# A Nanobody at the Serine Site of an Acyl Carrier Protein

The most distinctive residue of this site is a serine, of the kind that bears the phosphopantetheine arm in acyl carrier proteins. Around it, the target, an acyl carrier protein from Desulfoluna, presents helices that mix hydrophobic and acidic side chains.

Target sequence: MTVLGKIQATLADILDVDAENIGTETYLFRDLDVESIDLLELAVSLSSEFNIDVNDDEVFLKTLRVYLSEPGDHITDTRAYLMEKYPYLTASRVDEILADQEGGPVLKVKDIADYVTWRSDAA

Starting nanobody: QVQLQESGGGLVEAGGSLRLSCLGSGLDLDIYIGGWFRQAPGKEREFVASINFARDRPNYADSVKGRFTISRDNAKNTVYLQMSSLKPEDTAVYYCAGKQLGRPYVWGQGTQVTVSS

A model of the two together, with the target as the first chain:
Amino acid sequence: MTVLGKIQATLADILDVDAENIGTETYLFRDLDVESIDLLELAVSLSSEFNIDVNDDEVFLKTLRVYLSEPGDHITDTRAYLMEKYPYLTASRVDEILADQEGGPVLKVKDIADYVTWRSDAA
Amino acid sequence: QVQLQESGGGLVEAGGSLRLSCLGSGLDLDIYIGGWFRQAPGKEREFVASINFARDRPNYADSVKGRFTISRDNAKNTVYLQMSSLKPEDTAVYYCAGKQLGRPYVWGQGTQVTVSS
């Protein structure tokens, strides 16, 4: 089973929904309406299933929301900051996030898969 | 500050039972997963069981399903691991673990479980 397939199955189990309704472009918050306890269970499940140390601040883009909501000079090169802070995101995904942020939380299933792959390779 | 303390480890014959306890302090039970890991000599630490306190939802490693039961007592801030049908390969140091969102894992000191053949 692929990394994505395992994540789909894990999310489906946590949320009690059909895995076939979870795709790469599915938003965790906008589409699946996840709660904080569900994110915690996902992080714990990913850690055990893939034998990695999941940092839930990294994987769930927590710092992104804080950074983008703060006033200040650091916003002048937001793209570069996000690419440095979240090295598992591609340049294309960072551009997509910056264009998408007014629609609410931007976290997608594909971001989780990319994080897991990145964390597993960095081990 | 979350702190975890295990108890209940010991020596037991194959086929026997033990009950481990993990007393916690400083827990936010509304967003907390408690669990158990174990590490045998020369092996990596492996997941044994966890329980989502908010949803009362347990999870188990395949190697222990049907033999181990995890439970919790919110009034005592305690997680229990009831181990039955113990096998020599269950011999390990068992670690209580706890996780809150946005916080690092917290680990107990470990308790030795030895299953003799």
């Amino acid at each position: 089973m692929t990394v994505l397939g395992k994540i789909q199955a894990t999310l489906a189990d946590i949320l009690d929904v059909d895995a076939e309704n979870i795709g790469t472009e599915t938003y965790l918050f906008r589409d699946l309406d996840v709660e904080s306890i569900d994110l915690l269970e996902l992080a714990v499940s990913l850690s055990s299933e893939f034998n990695i140390d999941v940092n839930d601040d990294e994987v769930f883009l927590k710092t992104l929301r804080v950074y983008l909501s703060e006033p200040g000079d650091h916003i002048t090169d937001t793209r570069a900051y996000l690419m440095e802070k979240y090295p598992y995101l591609t340049a294309s995904r960072v551009d997509e996030i910056l264009a998408d942020q007014e629609g609410g939380p931007v976290l997608k299933v594909k971001d989780i898969a990319d994080y897991v792959t990145w964390r597993s390779d960095a081990a | 500050q979350v702190q975890l303390q295990e108890s209940g480890g010991g020596l037991v014959e194959a086929g026997g039972s033990l009950r481990l306890s993990c007393l916690g302090s400083g827990l936010d039970l509304d967003i907390y997963i408690g669990g158990w890991f174990r590490q045998a000599p020369g092996k990596e630490r492996e997941f044994v069981a966890s329980i989502n306190f908010a949803r009362d939802r347990p999870n188990y490693a395949d190697s222990v399903k049907g033999r181990f039961t995890i439970s919790r007592d919110n009034a005592k801030n305690t997680v229990y691991l009831q181990m039955s049908s113990l096998k020599p390969e269950d011999t390990a140091v068992y670690y209580c673990a706890g996780k809150q969102l946005g916080r690092p894992y917290v680990w107990g000191q470990g308790t030795q479980v030895t299953v003799s053949s």

Structures and effects on binding are all computed, not measured, and reflect how a predictive model judges the interface. Each candidate is compared with the parent sequence, meaning the best design so far. Numbering is sequential along each chain and follows no antibody scheme. Residues belong to the binder unless assigned to the target.

## The hydrophobic face and its borders

Between the parent sequence and the I33F+N59H+Q100W+L101I candidate, the predicted better binder is the parent, by far. In the parent, CDR1's Ile33 rests on the target's Leu40, Glu41 and Val44, and CDR3's Leu101 on its Ser36, Leu39, Leu40, Asp56 and Phe60. Reshaping both may spoil the fit, but the candidate has no reliable pose to inspect.

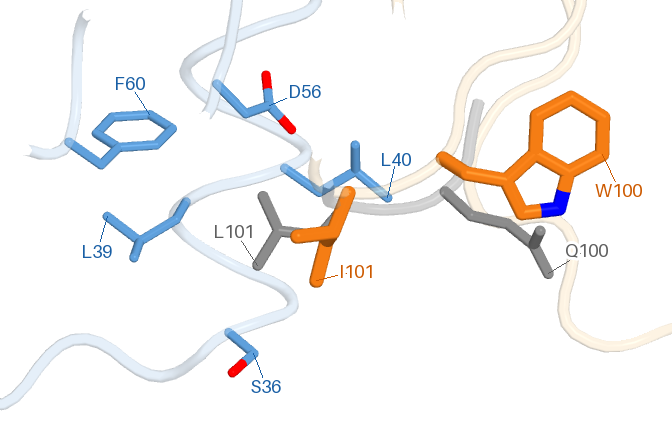
L101I and Q100W near the target's Leu39, Leu40 and Phe60, with old side chains gray, new ones orange and target residues blue. Here and below, any dashes link polar atoms that lie close in one sampled model; only those that persist from model to model count as bonds in the text.

Carrying D30S, the binder is improved in predicted binding, and this becomes the parent sequence. Either CDR1 side chain only grazes the target's Ile37. Removing a negative charge may ease repulsion from the acidic surface.

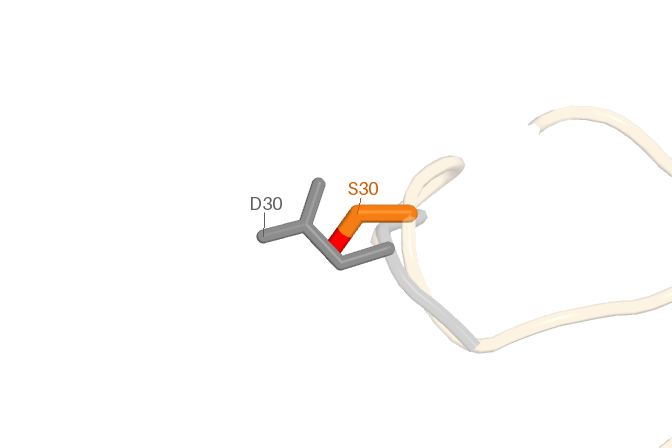
D30S, with no target residue close enough to draw.

With F53W, the binder is expected to bind much less avidly. Neither aromatic ring at this CDR2 position makes lasting contact with the target, so the contacts leave the loss unexplained.

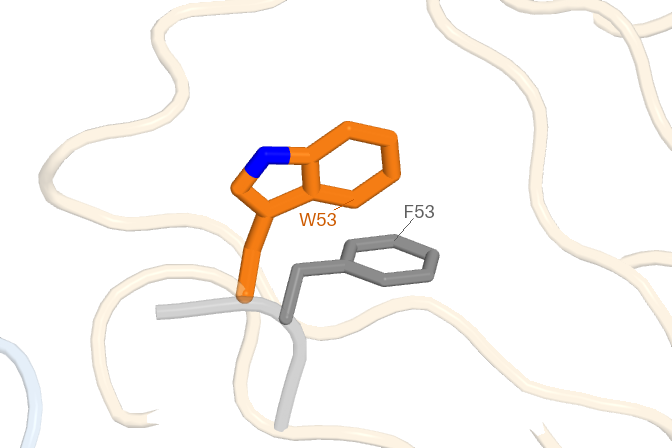
F53W, with no target residue close enough to draw.

Following Q100F+R103W, the modelled complex is far less stable. Before and after, both CDR3 positions merely brush the target's Asp56, and position 100 its Leu40 too. The rings add bulk without finding a surface to cover.

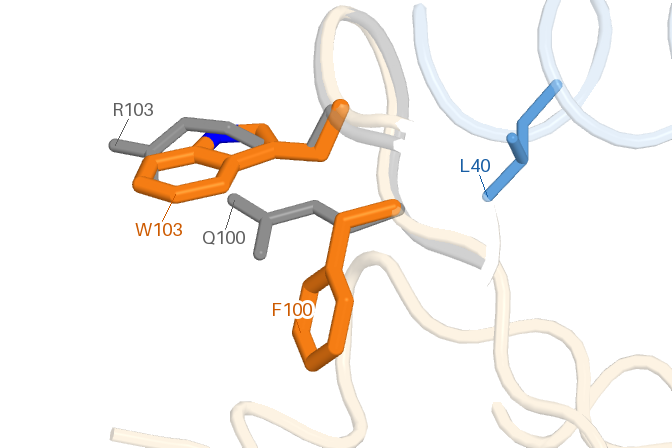
Q100F and R103W beside the target's Leu40.

The prediction for A54S is impaired binding. Both side chains lie against the target's Ile37, and this nonpolar neighbor probably suits CDR2's methyl group better than a hydroxyl.

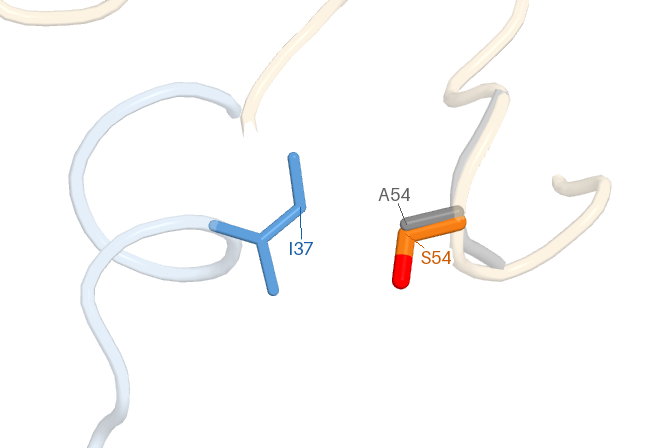
A54S beside the target's Ile37.

Of the parent sequence and the S30D+P58T candidate, the parent is computed to bind much better. Position 30 regains its negative charge, while CDR2's position 58 stays out of steady contact. Renewed repulsion may contribute, and a new hydrogen bond from the binder's Glu44 to the target's Asn51 does not compensate.

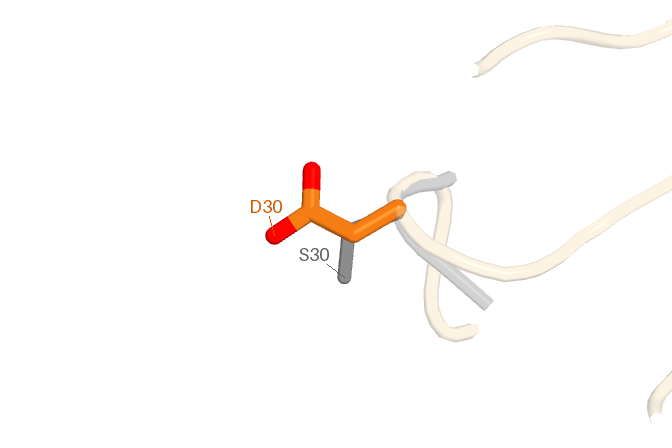
S30D, with no target residue close enough to draw.

Carrying I33N+Q100M, the binder is severely impaired in predicted binding. No dependable pose emerges. Gln100 is peripheral, whereas Ile33 covers the target's Leu40 and Glu41, so a polar amide at position 33 is the likelier cause.

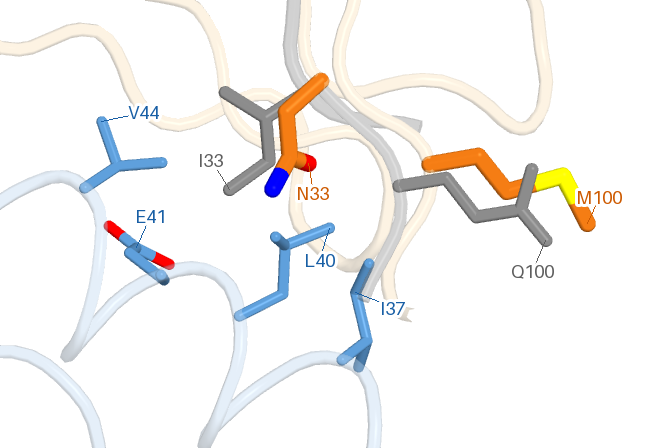
I33N and Q100M overlaid on the parent's pose, near the target's Ile37, Leu40, Glu41 and Val44.

With A54N+Y105E, the binder is expected to bind far less avidly. Its placement becomes uncertain. The replacements put polar groups where Ala54 meets the target's Ile37 and where CDR3's Tyr105 skims its Val44, and the added negative charge may also be unwelcome.

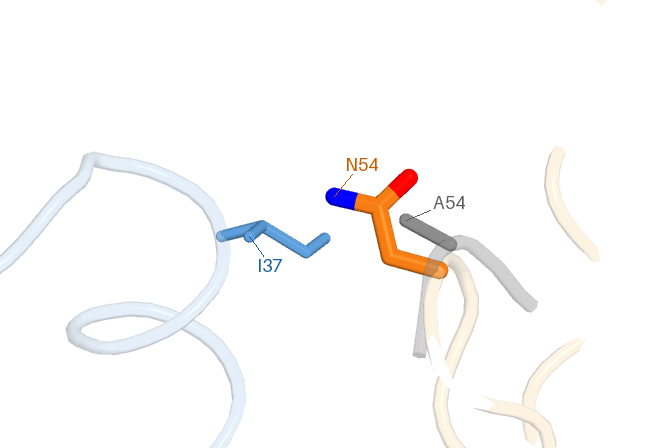
A54N overlaid on the parent's pose, beside the target's Ile37.

## CDR3 and the surface around the target's Asp56

Following F53W+P58T+G102Y+R103V, the modelled complex is more stable, and all four replacements enter the parent sequence. Gly102 offers only a backbone hydrogen bond to the target's Asp56. Tyr102 keeps that bond and lays its ring against the target's Asp56, Asp57, Phe60 and Lys62.

Trp53 and Thr58 make no steady contact, and Val103 remains marginal. The tyrosine is thus the plausible source of the gain, though it is not tested alone. F53W, unfavorable by itself, is accommodated in this company.

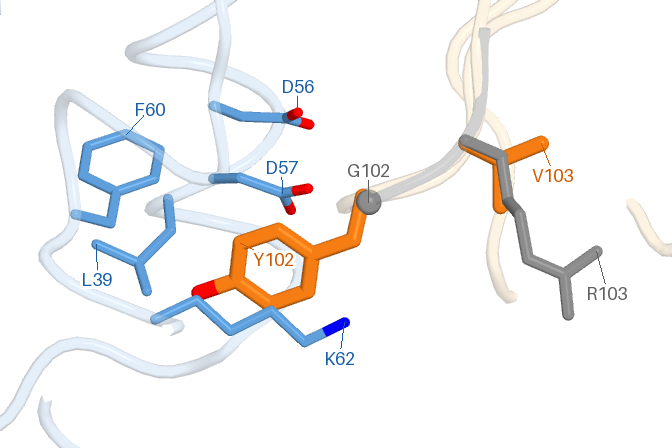
G102Y and R103V near the target's Asp56, Asp57, Phe60 and Lys62.

The prediction for L29F+I33V+Q100S+Y102S is greatly impaired binding. Leu29 in CDR1 and Gln100 have little or no contact to lose, but valine shortens the side chain over the target's Leu40, and Ser102 removes the ring beside its Phe60. Lost packing is a reasonable inference, although the pose is unresolved.

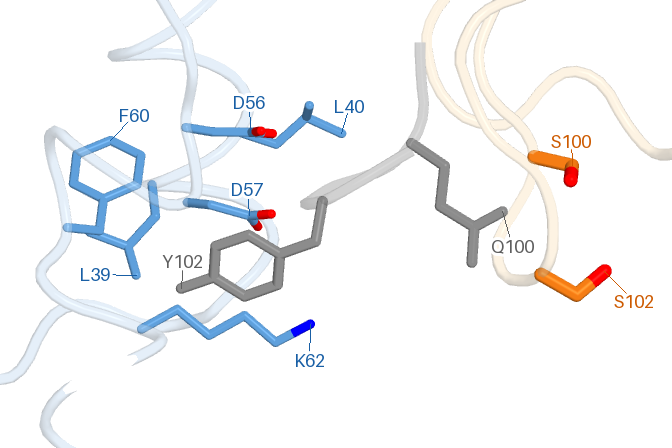
Y102S and Q100S overlaid on the parent's pose, near the target's Leu40, Asp56 and Phe60.

## CDR2 and the acidic flank

Between the parent sequence and the S50E+N52S+R55L+L101Q candidate, the parent is predicted to bind far better. The candidate finds no convincing pose. It shortens Asn52, which hydrogen-bonds to the target's Glu41, and removes Arg55, which forms salt bridges with the target's Glu35 and Asp38. It also adds an acid and makes position 101 polar, so several causes are possible.

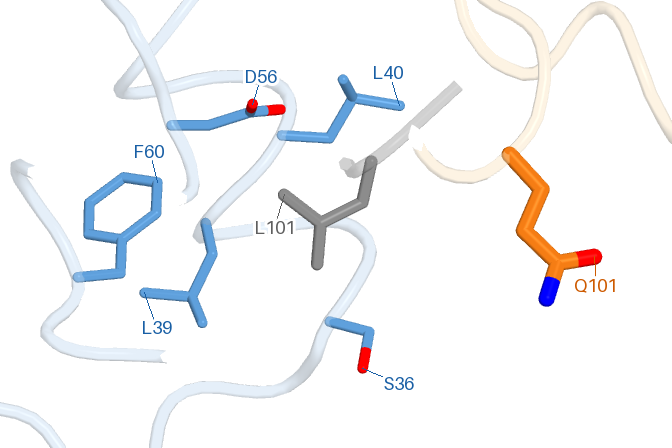
L101Q overlaid on the parent's pose, near the target's Leu39, Leu40 and Phe60.

Carrying I31N+N52V, the binder is improved in predicted binding, and the pair joins the parent sequence. Val52 gives up the hydrogen bond to the target's Glu41 but still presses against that residue and Ile37. Asn31, in CDR1, lightly touches the target's Ser36, Ile37 and Leu40.

Nearby, Arg55 switches a salt bridge from the target's Glu35 to Glu41, Ala54 leaves the target's Ile37, and Arg57 loses a hydrogen bond to the backbone of the target's Asp13. Valine may suit the nonpolar contact while arginine satisfies the acid, but neither replacement can be credited separately.

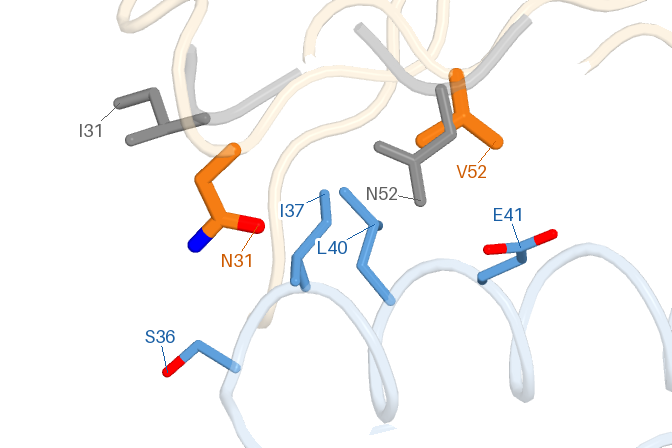
N52V and I31N near the target's Ser36, Ile37, Leu40 and Glu41.

With R55S+R57K+Y102W+Y105L, the binder is expected to bind much less avidly. Lys57 preserves the salt bridges to the target's Asp13 and Glu41, and Trp102 keeps the tyrosine's contacts while reaching the target's Arg65. Leu105 loses a faint contact. The likeliest cost is Ser55, which abandons the target's Ile37, Asp38 and Glu41.

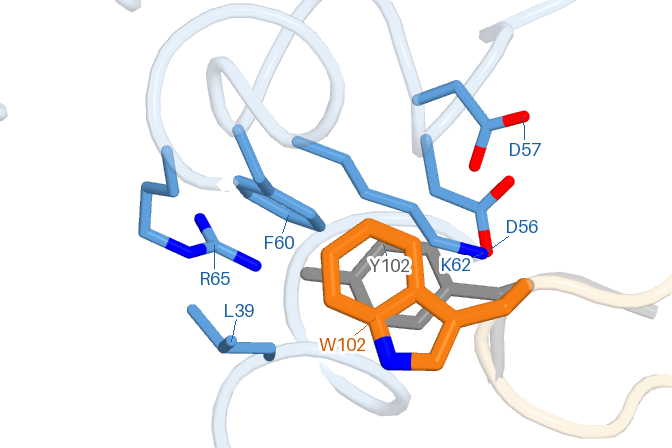
Y102W near the target's Asp56, Phe60, Lys62 and Arg65.

## The patch between the target's Ser36 and Phe60

Following R57T+L101I, the modelled complex is less stable. Thr57, short and neutral, loses the salt bridges to the target's Asp13 and Glu41. Ile101 keeps most of leucine's contacts but leaves the target's Ser36, and Lys99 in CDR3 slips off its Val44. A new hydrogen bond from Tyr102 to the target's Arg65 does not offset these losses.

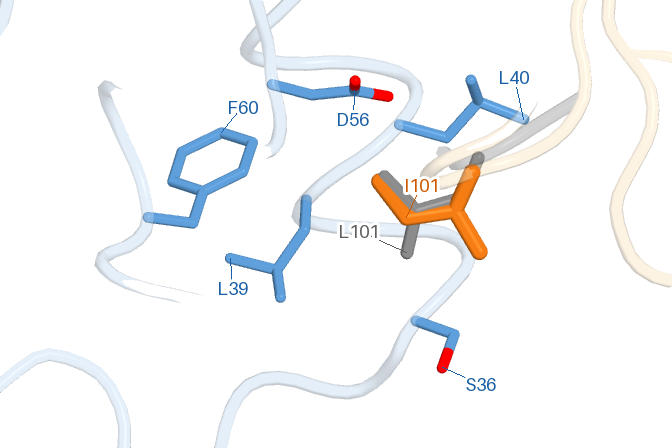
L101I near the target's Ser36, Leu39, Leu40 and Phe60.

The prediction for K99W+L101M is sharply impaired binding. Met101 retains leucine's partners. Trp99 still covers the target's Leu40 and Val44 but cannot form lysine's salt bridge to its Asp56, a probable cost. Elsewhere, Tyr102 parts from the target's Phe60, and Arg55 trades the target's Ile37 and Glu41 for Glu35.

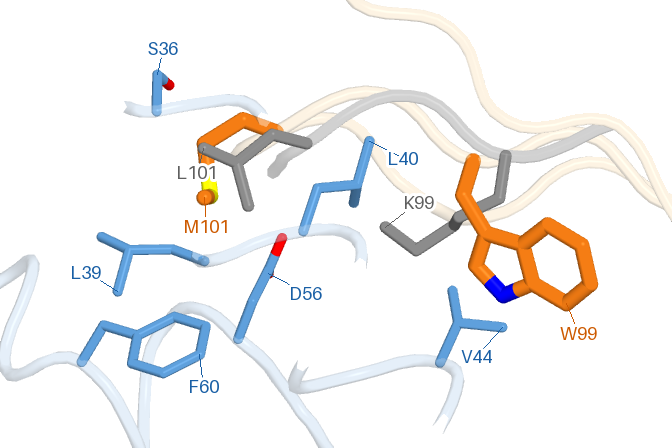
L101M and K99W near the target's Leu40, Val44, Asp56 and Phe60.

Of the parent sequence and the N31L+R57T+L101R+Y102T candidate, the parent is computed to bind far better. No trustworthy pose remains. The candidate gives up Arg57's salt bridges and Tyr102's ring, and introduces a charge where Leu101 meets the target's Leu39, Leu40 and Phe60. Any of these could contribute.

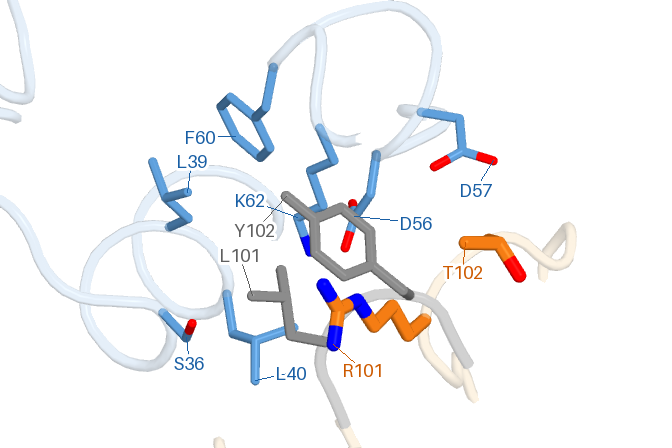
L101R and Y102T overlaid on the parent's pose, near the target's Leu39, Leu40, Asp56 and Phe60.

Carrying R57W+Y102S, the binder is heavily impaired in predicted binding. Its position on the target is unclear. Tryptophan cannot replace arginine's charge opposite the target's Asp13 and Glu41, and serine is too small to span its Asp57, Phe60 and Lys62, so both flanks probably suffer.

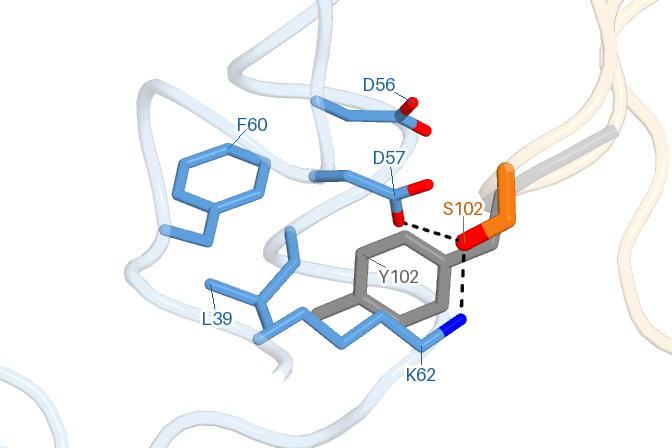
Y102S overlaid on the parent's pose, near the target's Asp56, Asp57, Phe60 and Lys62.

With L101V, the binder is expected to bind less avidly. Valine loses the target's Phe60 and only grazes its Ser36, Leu39, Leu40 and Asp56. This single replacement suggests that a nonpolar side chain here also needs leucine's reach.

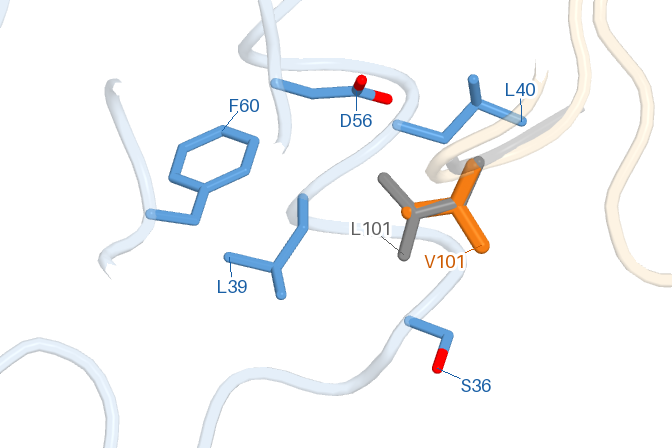
L101V near the target's Ser36, Leu39, Leu40, Asp56 and Phe60.

Following L101W, the modelled complex is much less stable. Tryptophan keeps leucine's partners except the target's Asp56, but Tyr102 separates from the target's Phe60, and Arg55 again exchanges the target's Ile37 and Glu41 for Glu35. Asn31 gains a hydrogen bond to the target's Ser36, and Arg57 packing against its Asp13, yet the large ring appears to disturb the overall fit.

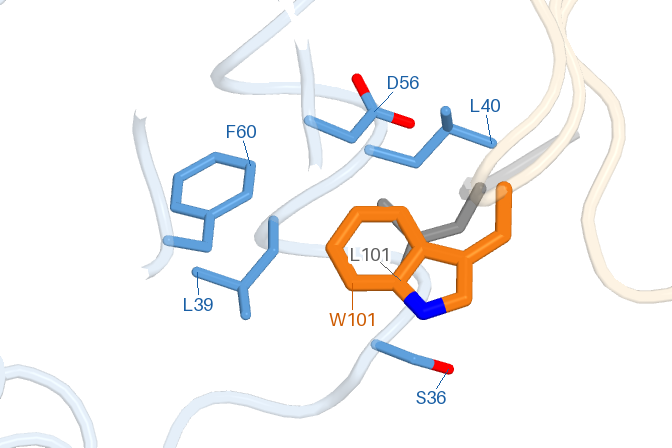
L101W near the target's Ser36, Leu39, Leu40, Asp56 and Phe60.

## The interface as a whole

The best design carries D30S+I31N+N52V+F53W+P58T+G102Y+R103V. It is predicted to bind far better than the starting nanobody, with a confidently modelled interface.

Final sequence: QVQLQESGGGLVEAGGSLRLSCLGSGLDLSNYIGGWFRQAPGKEREFVASIVWARDRTNYADSVKGRFTISRDNAKNTVYLQMSSLKPEDTAVYYCAGKQLYVPYVWGQGTQVTVSS

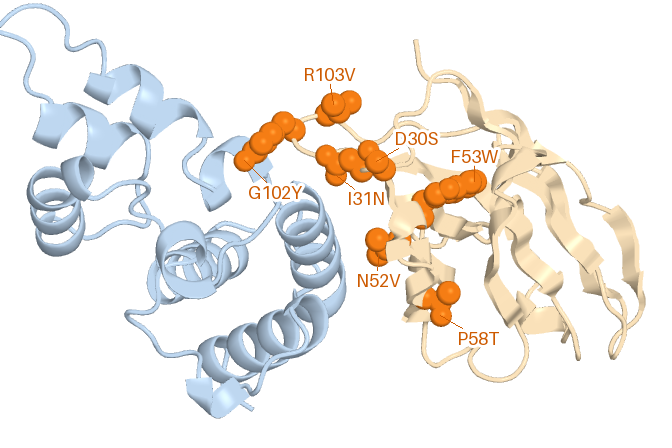
The final complex, with the target pale blue, the binder pale orange and side chains that differ from the start shown as orange spheres.

The predictions favor closely fitted nonpolar side chains on the target's hydrophobic face. Leu101 spans the target's Ser36, Leu39, Leu40 and Phe60, where both the smaller valine and the larger tryptophan do worse. Ile33 covers the target's Leu40 and Val44, and Val52 its Ile37. Tyr102 extends the packing to the target's Asp57, Phe60 and Lys62, while its backbone holds the target's Asp56.

Around this core, the predictions favor long, positive side chains: Arg55 for the target's Asp38 and Glu41, Arg57 for its Asp13 and Glu41, and Lys99 for its Asp56. The evidence for these, as for positions 33, 52 and 102, comes from combined replacements. Position 30 does better with neutral serine than with aspartate.

The predictions disfavor added acids, polar groups on the hydrophobic contacts, loss of the salt bridges, and bulky rings that find no surface to cover.